Designing a minibinder against a ChrR cupin-like domain

A surface made mostly of loops, with aromatic and aliphatic side chains scattered among charged ones, poses an awkward chemical problem: a partner must cover the nonpolar groups without stranding the polar ones away from water. The site considered here, on a ChrR cupin-like domain protein from Gammaproteobacteria, is such a surface. All structures are computer models, and every effect on binding is predicted from them rather than measured.

The target sequence is: MIIPFMKENIKWSKTPFSGVEFCWLSEKTENGRTAILKFDDHAELPLHNHPGWEQIYVLEGRLQINSEIYKTNDFALIEGKTDHSILALEPSKYITISQIEGVNIIE

The 69-residue binder starts as: QKYLQGFKSEEQFEEYVKEMEKEYGELLKELKKKLSEEDFEIFIDFPYQNKQAGQPWNSEKFIKYLLKQ

Each variant is compared with the parent sequence, meaning the best design up to that point. Substitutions are always in the binder.

The first variant, F46->L + Q49->F, alters helix 2 of the starting design, which the model cannot place reliably on the target. Predicted binding is weaker, and the pair is dropped. The variant has no dependable placement either, so contacts cannot explain the difference.

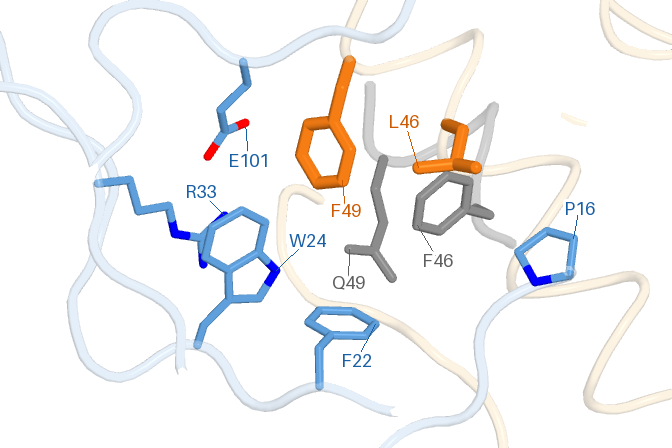
F46->L + Q49->F near target P16, F22, W24, R33 and E101, with old side chains in gray, new ones in orange and target residues in blue. In every panel, a dashed line is a polar contact in that particular model; only those that persist from model to model count as bonds in the text.

D39->N + F46->R removes an acid and an aromatic ring from the same helix, neither with known contacts. This is expected to reduce affinity, and the starting sequence stays. The binding mode remains unresolved. Both variants so far give up F46, but each with a second substitution, so its role is only suggested.

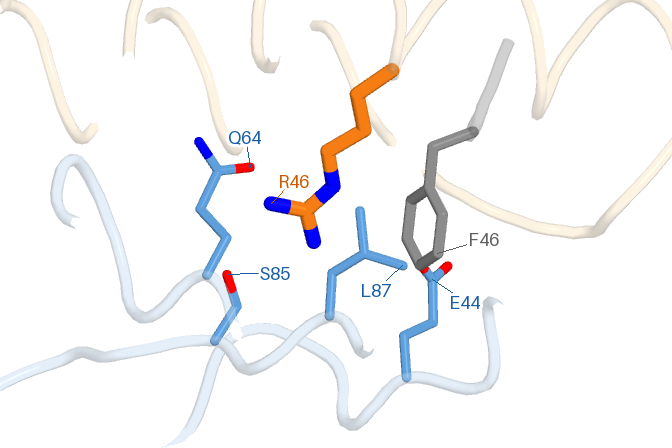
F46->R with target E44, Q64, S85 and L87, the old binder overlaid on the new pose.

Q5->N + W57->E changes two loop residues whose partners are likewise undefined. The modelled interface improves, and this variant becomes the parent sequence. The binder now takes up a credible position, with its N5 against target W24, while its E57 finds no consistent partner. The shorter amide may fit better beside the indole, although the two substitutions are not tested apart.

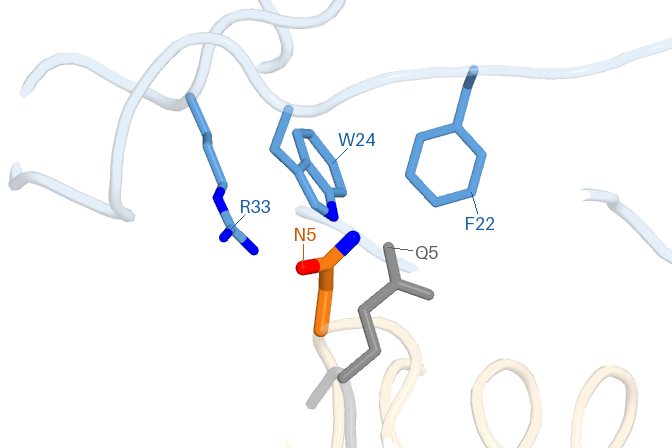
Q5->N with target F22, W24 and R33, the old binder overlaid on the new pose.

Y65->K replaces a helix 3 tyrosine that rests on target F17, P46 and I105. The variant is predicted to bind more weakly and is set aside. The lysine reaches only target I105, and binder I42 loses touch with target K14. A flexible, charged chain is probably a poor replacement for a broad ring that spans this nonpolar patch.

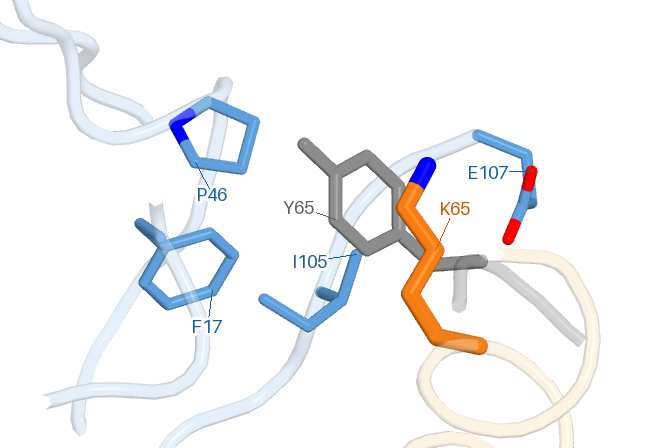
Y65->K with target F17, P46, I105 and E107.

In N58->R + K64->A, the loop asparagine being replaced lies against target N104, and the helix 3 lysine just grazes target E107. Predicted binding is much weaker, so neither substitution is kept. The model no longer settles on a position for the binder. A bulky arginine may disturb the loop, or the lysine's charge may be missed, but the cause is unresolved.

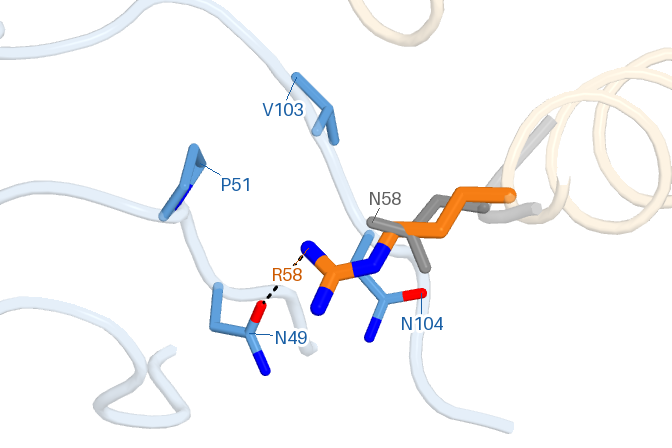
N58->R with target N49, P51, V103 and N104.

P47->Q + P56->E removes prolines from helix 2 and the following loop, neither in stable contact with the target. The pair is expected to enhance affinity and is carried forward. Binder Q47 still has no regular partner and E56 only brushes target N104, but the binder shifts: its F46 meets target F17 and V103, and its A53 meets target E101. Some helix 3 contacts with target N104, I105 and E107 are lost. Because proline restricts the backbone and lacks an amide hydrogen, the gain may come from letting the chain settle differently.

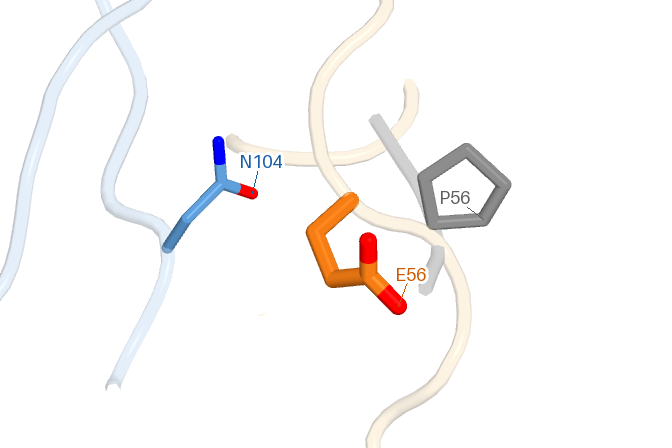
P56->E with target N104, the old binder overlaid on the new pose.

Q55->L replaces a loop glutamine that lies on target P51 and G102 and hydrogen-bonds to the backbone of target E101. Predicted binding is essentially unchanged, and the parent sequence is retained. Leucine gives up that bond but extends the packing to target V103 and N104. Binder N58 gains a hydrogen bond to the target V103 backbone, while binder A53 leaves target E101. These gains and losses appear to cancel.

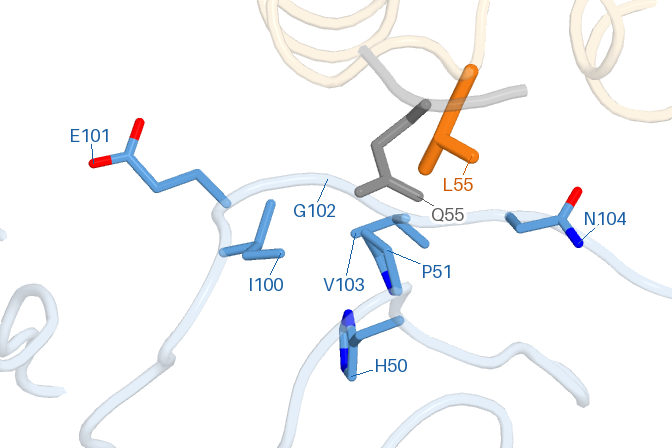
Q55->L with target P51, E101, G102, V103 and N104.

F43->L shrinks a helix 2 residue that makes only glancing contact with target P16. The modelled interface deteriorates sharply, and phenylalanine stays. Leucine has no lasting contact with the target, and binder Q55 comes away from target G102. So small a direct contact hardly explains the loss; the ring may also support the binder's own fold.

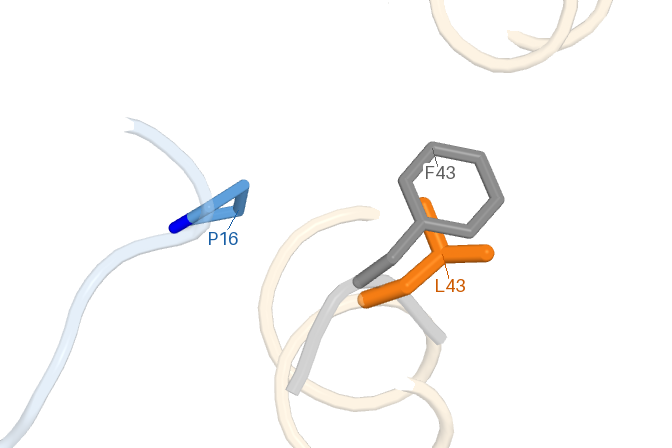
F43->L with target P16.

F43->M + E56->Y revisits that position at the edge of target P16 and also replaces the glutamate that brushes target N104. This variant is predicted to bind far more weakly and is discarded. Methionine still skims the proline, tyrosine finds no steady partner, and binder L66 loses target P16. New contacts from binder N5 to target S13 and binder Y65 to target I105 do not compensate. The result fits a need for the ring at position 43, though the tyrosine may contribute.

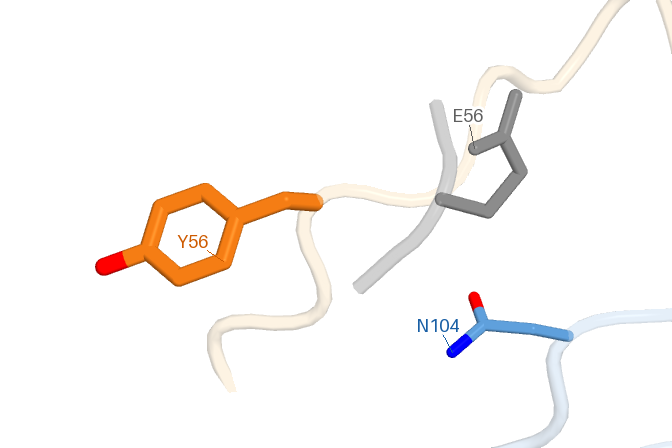
E56->Y with target N104.

With I42->T + Y65->H, the substitutions fall on a helix 2 isoleucine covering target K14, T15 and P16 and on the tyrosine now resting on target F17 and P46. Affinity is expected to fall, leaving the parent sequence in place. Threonine keeps the same neighbors, while histidine touches target P46 and I105 but not F17. The binder shifts, bringing its L4 to target F22 and W24 and its D39 into a salt bridge with target K14. Smaller, more polar side chains probably bury too little nonpolar surface for these additions to make up the difference.

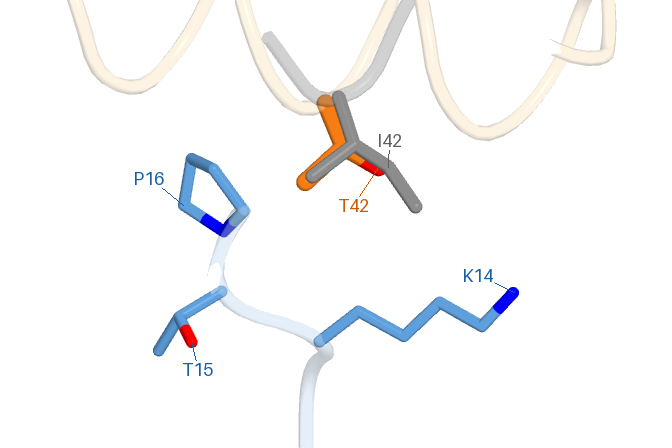
I42->T with target K14, T15 and P16.

F43->L + L66->I changes two neighbors of target P16, the phenylalanine at its edge and a helix 3 leucine packed against it. Predicted binding is again much weaker, and the pair is rejected. Both new residues meet the proline only lightly, although binder Y65 gains target I105. Since F43->L alone gives a large predicted loss, it could account for this result without any penalty from isoleucine.

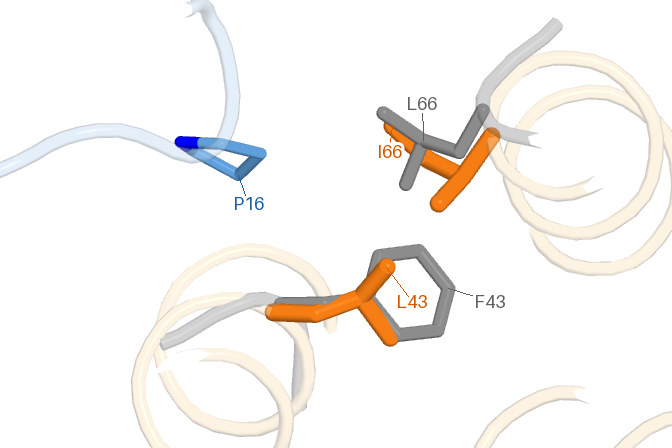
F43->L + L66->I with target P16.

E57->W returns the starting residue to a loop position where glutamate has no consistent partner. This is expected to enhance affinity greatly, and the variant becomes the parent sequence. The indole packs among target F17, H48, V103 and I105, a largely nonpolar group that presumably suits it much better than a carboxylate. As the binder shifts, its N5 hydrogen-bonds to target K11 and S13, while its F46 and N50 release target V103 and its A53 releases target E101. The starting design has this tryptophan yet no reliable placement, so its benefit seems to depend on the other retained substitutions.

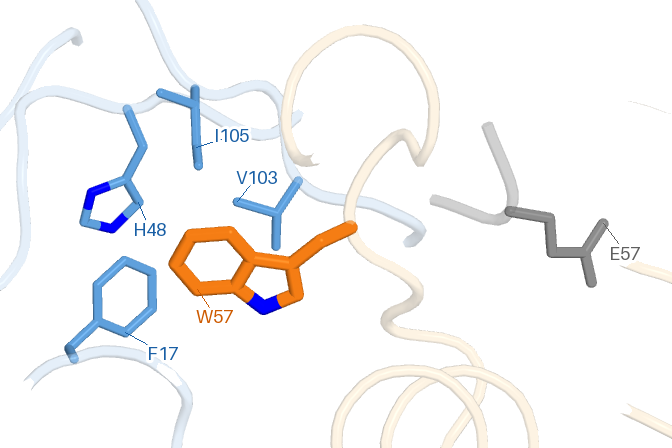
E57->W with target F17, H48, V103 and I105, the old binder overlaid on the new pose.

I42->E + Q52->E puts acids into helix 2, where the isoleucine covers target K14, T15 and P16 and the glutamine lightly touches target K28 and R33. The modelled interface deteriorates severely, and the variant is abandoned. Binder E42 retains only target K14, and binder E52 just reaches target R33. Neither forms a salt bridge, so the nearby positive charges apparently cannot repay the lost nonpolar packing.

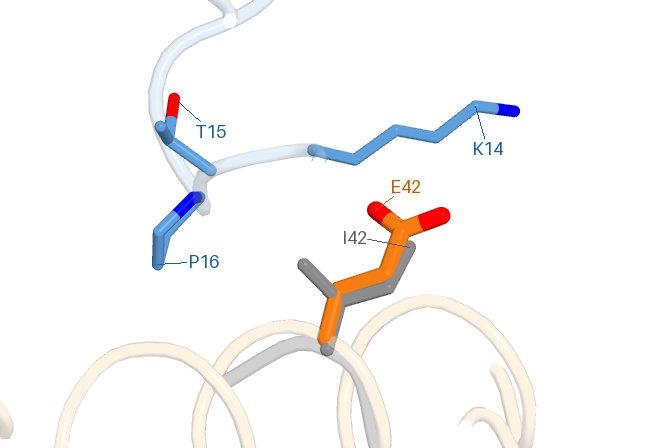
I42->E with target K14, T15 and P16.

F62->S + L66->K alters helix 3, where the phenylalanine sits on target P16, F17 and I105 and the leucine on target P16. The variant is predicted to bind more weakly and is not adopted. Serine scarcely reaches target I105, whereas lysine keeps the proline contact and adds a hydrogen bond to its backbone. Binder K61 gains packing on target N104, but polar links from binder Y3, N5 and E38 to target K11 and K14 disappear. Loss of the ring is a plausible main cause, though it is not isolated.

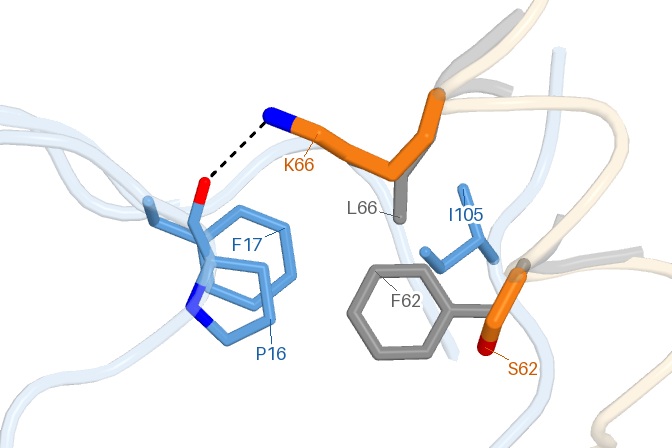
F62->S + L66->K with target P16, F17 and I105.

In E56->D + K68->Y, the outgoing glutamate forms a backbone-to-backbone hydrogen bond with target V103, and the helix 3 lysine a salt bridge with target E107. Predicted binding weakens, so both original residues stay. Aspartate preserves the backbone bond, but tyrosine makes no persistent contact, and binder W57 loses target H48. The broken charge pair and looser tryptophan packing may both contribute.

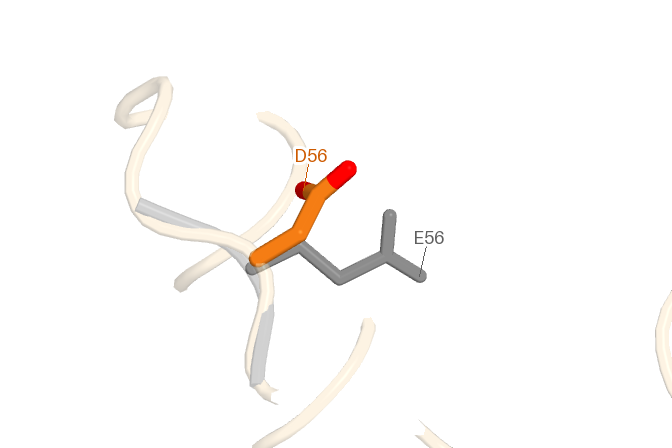
E56->D, with no target residue near enough to be drawn.

A53->N + N58->Q enlarges a helix 2 alanine lying against target W24 and R33 and a loop asparagine whose backbone bonds to that of target V103. The pair is expected to reduce affinity and is not retained. These contacts survive, and binder N53 adds a hydrogen bond to target R33, but binder K61 loses its bond to target N104. This exchange does not clearly explain the decline.

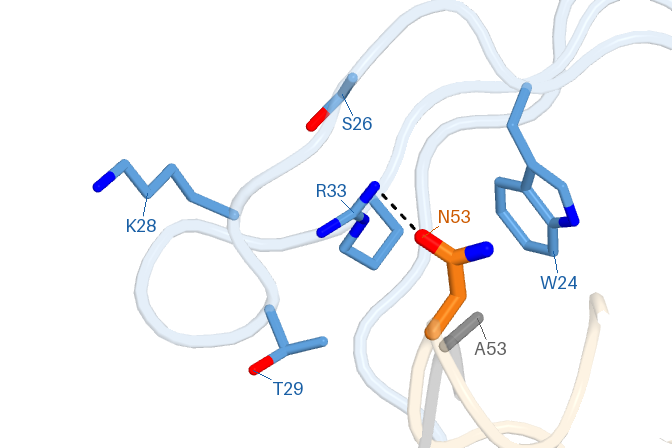
A53->N with target W24, S26, K28, T29 and R33.

The best design overall is the one produced by E57->W, which differs from the start by Q5->N + P47->Q + P56->E. It has a confidently modelled interface and is predicted to bind far more tightly than the starting design.

Its sequence is: QKYLNGFKSEEQFEEYVKEMEKEYGELLKELKKKLSEEDFEIFIDFQYQNKQAGQEWNSEKFIKYLLKQ

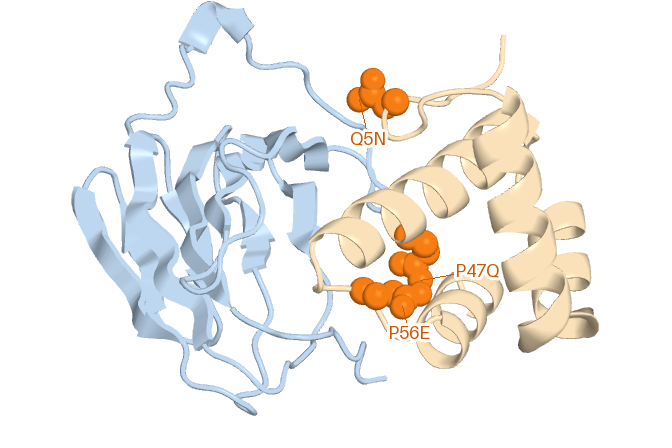
The whole final complex, with the target in pale blue, the binder in pale orange and side chains that differ from the start as orange spheres.

For this target, the predictions favor broad nonpolar cover of P16, F17 and their neighbors. Binder W57 supplies an indole among target F17, H48, V103 and I105, and binder F46, F62 and Y65 add rings around target F17. Binder I42 and L66 provide aliphatic packing on target P16, joined by the ring of F43. Single substitutions give the clearest support to aromatic residues at binder positions 43, 57 and 65.

Around this center, the models favor polar partners: binder N5 for target K11 and S13, Y3 and E38 for target K14, Q49 for target S13, Q55 for target S98, K61 for target N104 and K68 for target E107. The backbone at binder positions 56 and 58 pairs with target V103, which proline at 56 would probably hinder, and binder A53 fits against target W24 and R33. The predictions argue against shrinking the aromatic residues, putting charged or small polar side chains on the nonpolar patch, or adding hydrogen bonds at the expense of existing packing.